Redesigning a nanobody against an Ig domain protein from Paenibacillus illinoisensis

The target is an Ig domain protein from Paenibacillus illinoisensis, possibly just one domain of it: MVAFTLNNVGAAQAVVGGKYDASTKMFEFNMQQNGMFGVLGVNVAFKDLINVNWAVEGIEALAARGAIEGTGAGEFNPTSQVTRAEFLKTLMNSFDLLDETAKPSFSDVKEGTWYSTTIASAHKLGIVKGNADGSFGPNEPITREEMAVMIYRLAGNLNVTLPSEGEEVSAKFADLKNLSLESSAAIEAVRKGGLITGMPDGRFDPKGQTTRAQAVTVIYRLLTNLEK

The starting nanobody, numbered sequentially like the target, is: QVQLQESGGGLVQAGGSLRLSCAASGNVDSILMTGWYRQAPGKEREFVAGIRGRSTVYADSVKGRFTISRDNAKNTVYLQMNSLKPEDTAVYYCAALDRDTYYDYWGQGTQVTVSS

In silico complex, binder last:
Amino acid sequence: MVAFTLNNVGAAQAVVGGKYDASTKMFEFNMQQNGMFGVLGVNVAFKDLINVNWAVEGIEALAARGAIEGTGAGEFNPTSQVTRAEFLKTLMNSFDLLDETAKPSFSDVKEGTWYSTTIASAHKLGIVKGNADGSFGPNEPITREEMAVMIYRLAGNLNVTLPSEGEEVSAKFADLKNLSLESSAAIEAVRKGGLITGMPDGRFDPKGQTTRAQAVTVIYRLLTNLEK
Amino acid sequence: QVQLQESGGGLVQAGGSLRLSCAASGNVDSILMTGWYRQAPGKEREFVAGIRGRSTVYADSVKGRFTISRDNAKNTVYLQMNSLKPEDTAVYYCAALDRDTYYDYWGQGTQVTVSS
Repeated sequence: MVAFTLNNVGAAQAVVGGKYDASTKMFEFNMQQNGMFGVLGVNVAFKDLINVNWAVEGIEALAARGAIEGTGAGEFNPTSQVTRAEFLKTLMNSFDLLDETAKPSFSDVKEGTWYSTTIASAHKLGIVKGNADGSFGPNEPITREEMAVMIYRLAGNLNVTLPSEGEEVSAKFADLKNLSLESSAAIEAVRKGGLITGMPDGRFDPKGQTTRAQAVTVIYRLLTNLEK
Repeated sequence: QVQLQESGGGLVQAGGSLRLSCAASGNVDSILMTGWYRQAPGKEREFVAGIRGRSTVYADSVKGRFTISRDNAKNTVYLQMNSLKPEDTAVYYCAALDRDTYYDYWGQGTQVTVSS
């Protein structure tokens, strides 16, 4: 079940957050704007989720909100690597942070592409900064460090509380040396609550890549933490 | 543009305490967050703690023993280090993140030595 509001042009937009209370049969959500609101039951199913049962709830919830889409033919491709633009779109849509007035400022982000508004909105909000050469790299696989930094910036800039439960067993990761201050802080912040966990071999693997199922699960955990 | 000066290091017995200070000067309004790193002899530099607004984060090796705090009136960040161990021996560096460039400014470091 997903709450919706109408945007400035009359199209439905999913409301950030929300939960169903079966005992009262009521849907609760945080209002971010005045306007018309409705509740719509959305049924989203994908045929290729059998080996990612741990991610099904998050995939279906975020797909129903329009935060992420399947790849066609009833498939999600849960084990495919996620790009920087795909992760950012899922994150920004999950928090309803798109600003249609935002203008792209990166050399490799053209107006009219599916990710241009997402990247421009995120840049305006300070969630992304781009590369030193003026590029963003929208089609590059996202790294675990980059996910941590985007989440950390979102939390700090928009006062979103990060989960603190589910902390891993004590792990001094050997591979966090010589990271920037922001990357170091971001990794510690997201690891403590189990949003992005360490590897079995005791590393964080900051340059490691993430599947679509893993990325959705991270964002879903963050959203469900807000509903407390 | 931003200068950072650490102080408060020294020699202390295991189990003891020290408070490090990181005083910022210059364009201090550009600082988004401040943190502490340390580097033991022959080792790579490692993150210790960071503060951004009221939010703090700590490396697991110091959590519960070290506290980072900020005095905005003095443009100074502190690292209170309690229950010190010989493995805490290192040069401690202050770093500050510029909000506009995302460049990290660094202090020159202060030596902390914990005797067994």

All structures and outcomes here are computed predictions, untested by experiment.

What does R99Y do in the nanobody's CDR3? The variant is predicted to bind about as tightly as the start, which remains the parent sequence. Arginine and tyrosine alike only graze target K129.

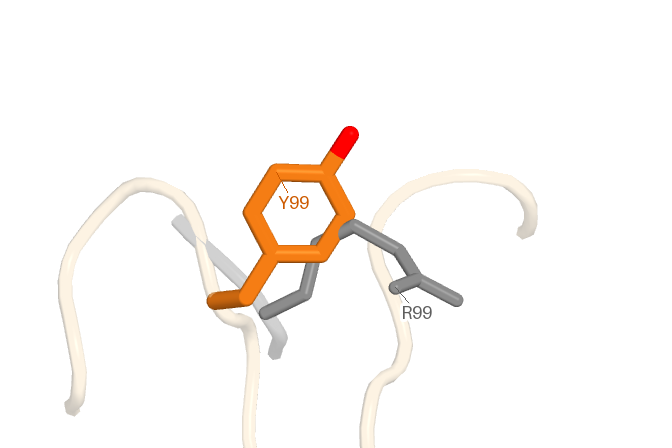
R99Y, with the old side chain gray and the new one orange; target residues, blue in close-ups, are too distant to appear here. Dashes in these pictures mark polar contacts in a single prediction; the text follows the consensus of the predictions, so the two can differ.

What about R52M/R54S in CDR2? This variant is predicted to bind far more weakly and is dropped. Binder R52 lies against target Y152 and hydrogen-bonds to N157, while binder R54 has no steady contact. The variant cannot be placed reliably, perhaps because methionine lacks arginine's hydrogen-bonding tip.

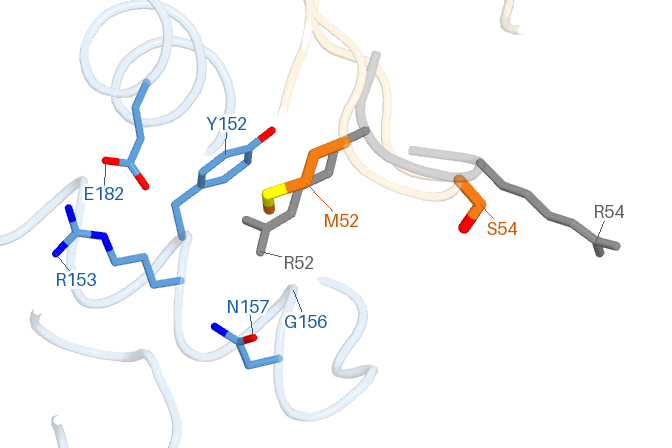
R52M/R54S beside target Y152, N157 and E182.

How does R52I/D104I fare? It too is predicted to bind far more weakly, and is set aside with its position uncertain. Isoleucine's side chain can supply neither R52's hydrogen bond to target N157 nor the one from D104, in CDR3, to the backbone of target L181. Either loss could matter.

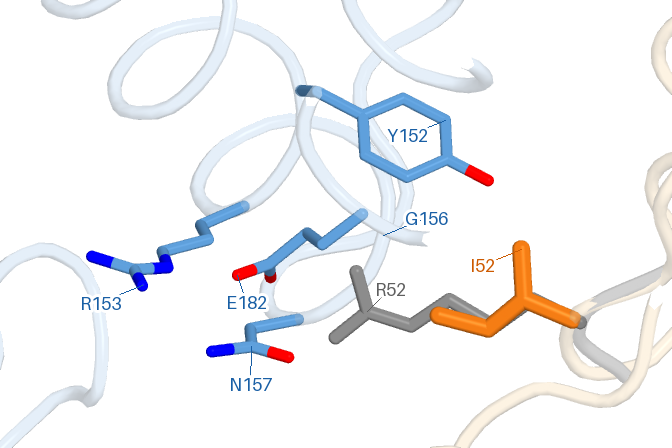
R52I, overlaid on the parent's pose, near target Y152 and N157.

What happens with R52K/D104S? Predicted binding is again far weaker, with no dependable pose, so the parent sequence stays. Lysine keeps the positive charge, hinting that arginine's flat, branched tip matters, although the serine could also be responsible.

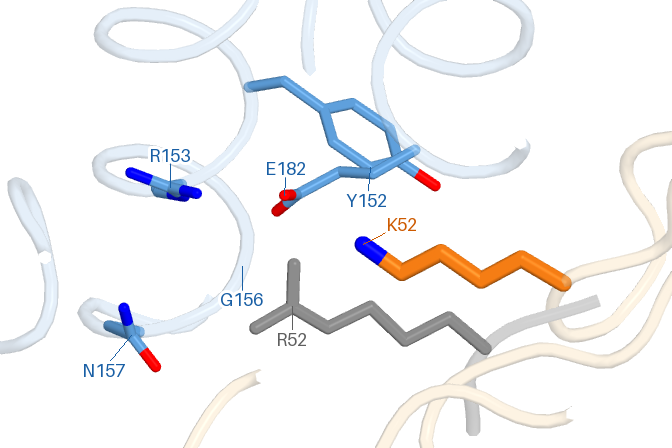
R52K beside target Y152, N157 and E182.

What comes of T34S/Y58F, in CDR1 and CDR2? The variant is predicted to bind more tightly and becomes the parent sequence. Before and after, the two positions only brush target L181 and E188, respectively. Elsewhere, binder R52 gains a salt bridge to target E182, suggesting an indirect effect that cannot be assigned to either replacement alone.

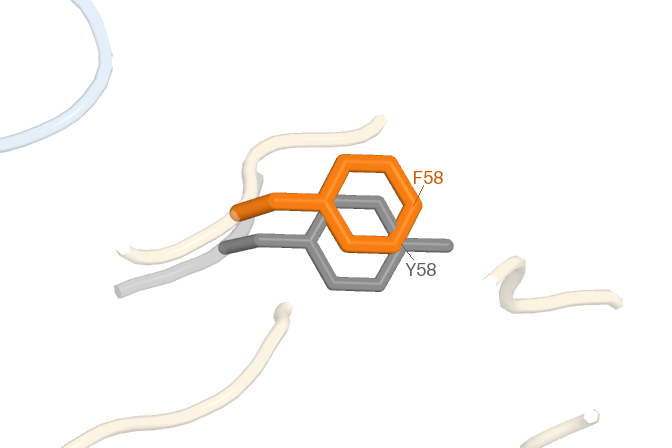
Y58F, with no target residue near enough to draw.

How does CDR1 respond to L32Y/S34T? The nanobody is predicted to bind more weakly, so neither replacement is kept. Leucine 32 had no steady contact, and tyrosine merely skims target R153, N157 and E182; position 34 still grazes target L181. The cost may lie elsewhere: binder R52 loses its salt bridge while gaining a hydrogen bond to target Y152's backbone, and binder V57 loses contact with target A189.

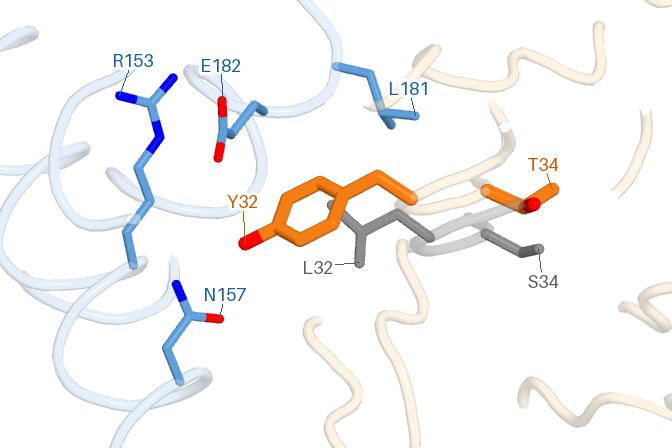
L32Y/S34T with target R153, N157, L181 and E182.

What does M33A do in the same loop? Binding is predicted to be far weaker, and the variant is discarded. Methionine rests against target Y152, L181 and E182, whereas the alanine variant has no reliable placement. A lone methyl group is probably too small to cover this partly hydrophobic patch.

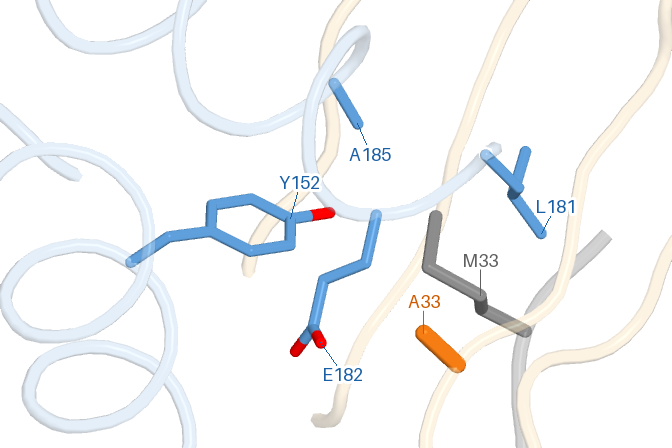
M33A with target Y152, L181, E182 and A185.

What is the effect of T56N in CDR2? Predicted binding is essentially unchanged, and the parent sequence keeps threonine. Both small polar side chains make only glancing contact with target K192.

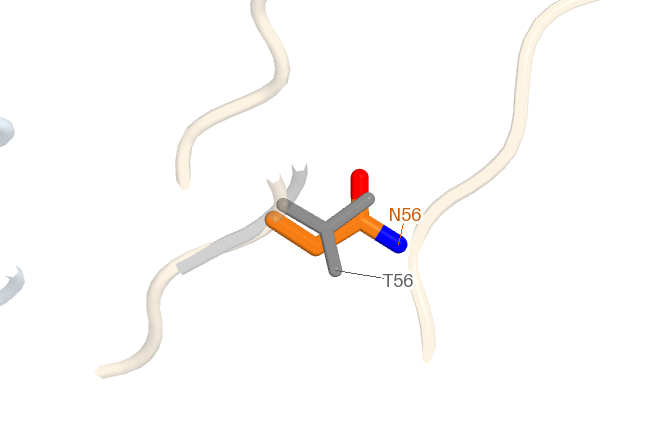
T56N, with no target residue within drawing range.

How about V57I/L97W? This pair is predicted to bind far more weakly and is left behind. V57, in CDR2, fits against target A185 and A189, and L97, in CDR3, against target E182. Both replacements add bulk, so crowding is plausible, but no trustworthy pose is available to show it.

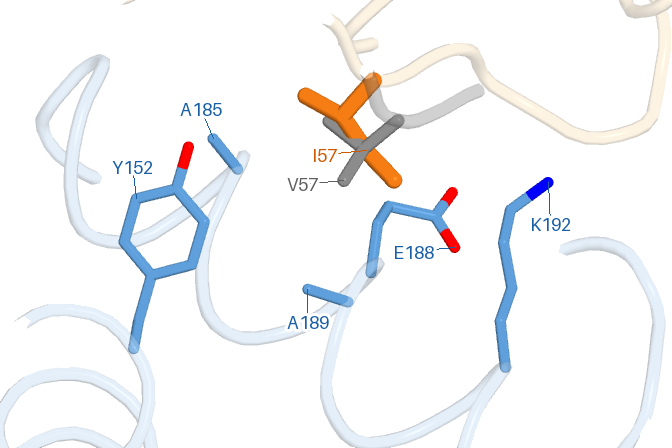
V57I near target A185, E188 and A189.

What does R52Y do alone? It is predicted to bind far more weakly, so arginine stays. In the parent, R52 touches target Y152, hydrogen-bonds to N157 and pairs with E182; the variant finds no convincing position. This single replacement suggests that an aromatic ring cannot match arginine's flexible reach and polar tip.

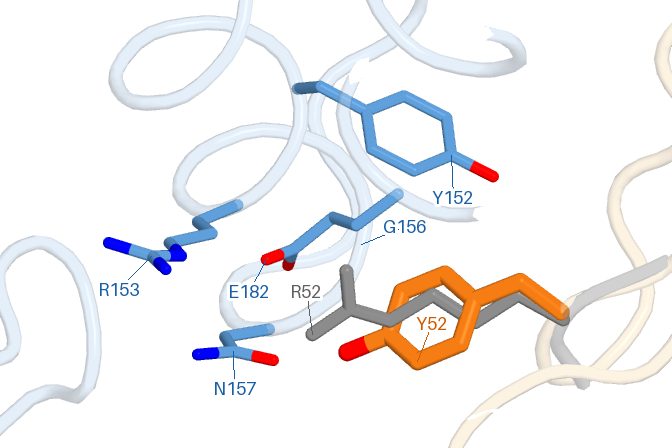
R52Y, overlaid on the parent's pose, near target Y152, N157 and E182.

Where does M33L/A59G lead? The variant is predicted to bind more tightly and takes over as the parent sequence. Leucine keeps methionine's contacts with target L181 and E182 and trades Y152 for A185, while position 59, in CDR2, still just brushes target E188.

Elsewhere, binder T56 gains a backbone hydrogen bond to target K192, and binder D60 meets target K172. Against that, binder K63 approaches the like-charged target R191, binder F47 leaves target L181, and R52 loses its salt bridge. The pair may let the nanobody settle differently, though their contributions cannot be separated.

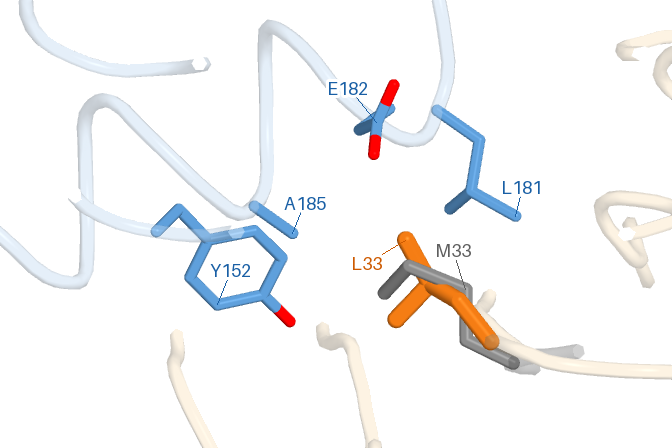
M33L with target Y152, L181, E182 and A185.

What follows from L33D/R52S? Far weaker binding is predicted, with no credible pose, and the parent sequence stands. Aspartate would put a negative charge where leucine meets target L181, A185 and the acidic E182. Serine is probably too short for arginine's contacts with target Y152, G156 and N157.

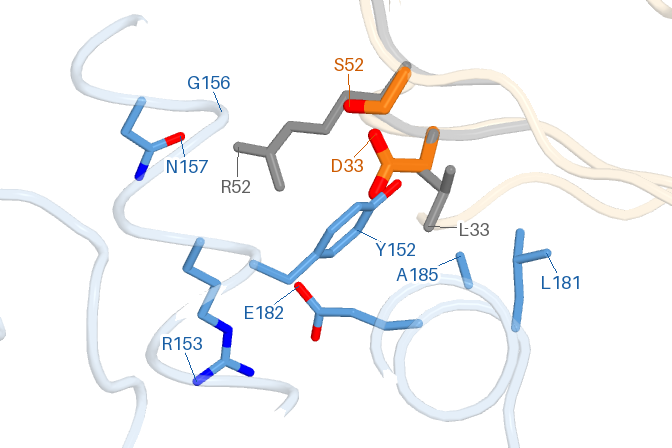
L33D/R52S, overlaid on the parent's pose, near target Y152, N157, L181 and E182.

How does Y102W perform in CDR3? It is predicted to bind more weakly and is not kept. Tyrosine lies against target K129, R153 and E182, hydrogen-bonding to the last two. Tryptophan retains only the K129 contact, suggesting that tyrosine's size and hydroxyl suit this charged patch.

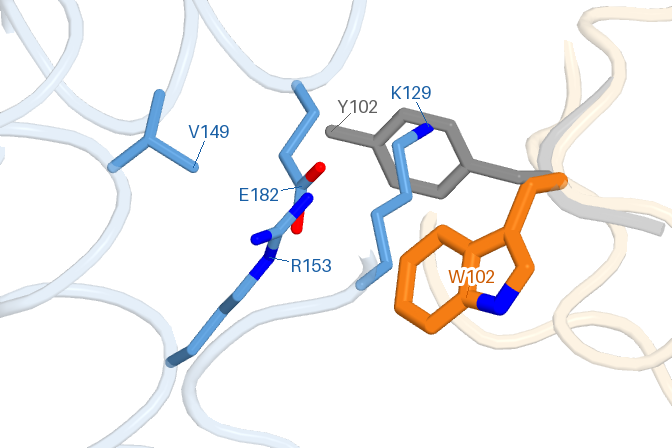
Y102W with target K129, V149, R153 and E182.

What does R99Y do in the current parent sequence? This time the variant is predicted to bind more tightly, and it is carried forward. Arginine had no steady contact, but tyrosine rests against target E182 and hydrogen-bonds to it, adding a backbone hydrogen bond to target K129. These gains apparently outweigh binder D104's lost bond to target L181. Since the same replacement was neutral earlier, the intervening changes may have brought the loop within reach.

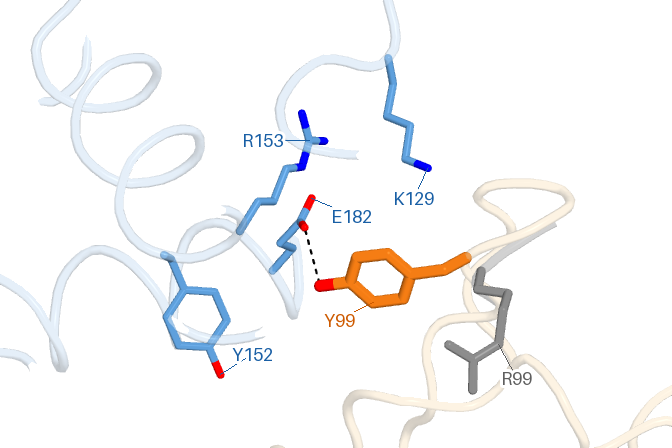
R99Y with target K129, Y152, R153 and E182.

What about S34L in CDR1? Predicted binding stays about level, so serine remains. Leucine, although larger and more hydrophobic, makes the same marginal contact with target L181.

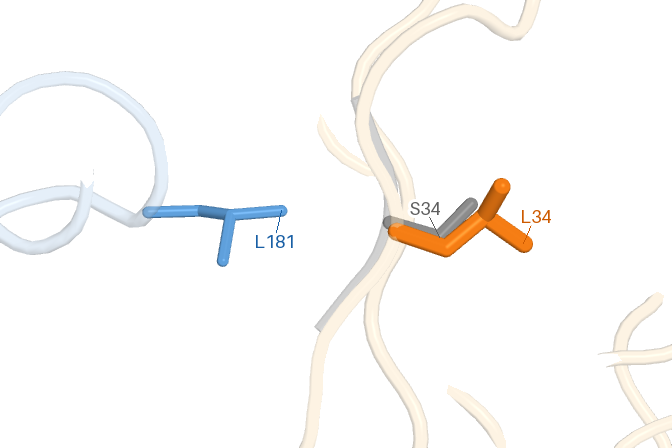
S34L beside target L181.

How does R52Q/L97R turn out? The variant is predicted to bind far more weakly and is dropped, its placement unresolved. Glutamine may fall short of arginine's contacts with target Y152, G156 and N157. At binder position 97, any attraction between the new arginine and target E182, which leucine touched, does not rescue the pair.

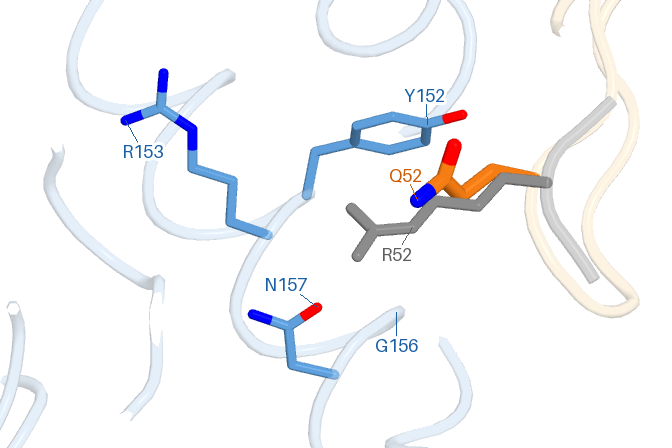
R52Q, overlaid on the parent's pose, near target Y152, G156 and N157.

What results from R52T/A96G? It is predicted to bind far more weakly, without a reliable pose, and the parent sequence is retained. A96, in CDR3, only grazes target L181, so losing R52's contacts with target Y152, G156 and N157 is the likelier cause, though glycine could also loosen the loop.

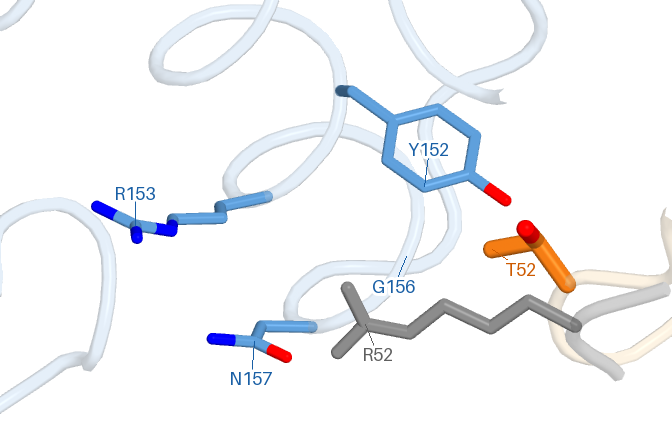
R52T, overlaid on the parent's pose, near target Y152, G156 and N157.

The best design overall carries M33L/T34S/Y58F/A59G/R99Y. It has a confidently modelled interface and is predicted to bind far more tightly than the start. Its sequence is: QVQLQESGGGLVQAGGSLRLSCAASGNVDSILLSGWYRQAPGKEREFVAGIRGRSTVFGDSVKGRFTISRDNAKNTVYLQMNSLKPEDTAVYYCAALDYDTYYDYWGQGTQVTVSS

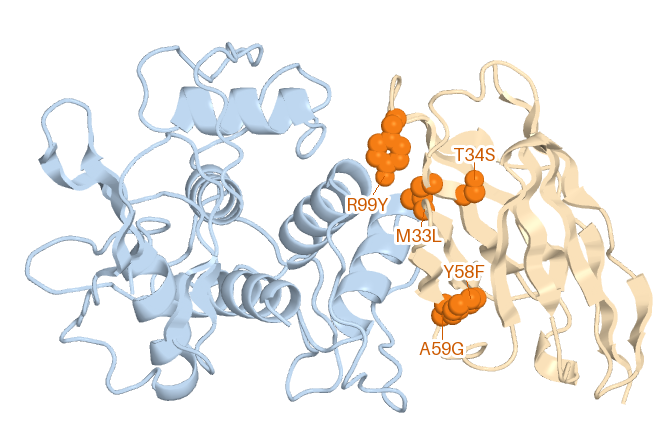
The final complex, with the target pale blue, the nanobody pale orange and the changed side chains as orange spheres.

On this largely helical site, the predictions favor arginine at binder position 52, reaching target Y152, G156 and N157. Every variant lacking it is predicted to bind far more weakly, although only R52Y tests it alone. They also favor a sizeable hydrophobic side chain at 33, such as leucine, against target L181 and A185, and tyrosines at 99 and 102 that hydrogen-bond around target K129, R153 and E182. The benefit of Y99 appears only in the parent carrying L33, S34, F58 and G59.

The nanobody's framework carries part of the modelled interface too, though no variant tests it. Y37 hydrogen-bonds to target S184 and the backbone of L179 through L181, F47 covers target S184, A185 and E188, and D60 forms a salt bridge with target R191.

The predictions argue against replacing binder R52, shrinking position 33 to alanine or putting tryptophan at 102. Less certainly, because the evidence comes from paired replacements, they favor avoiding a negative charge at 33 and keeping the moderate hydrophobic side chains of V57 and L97.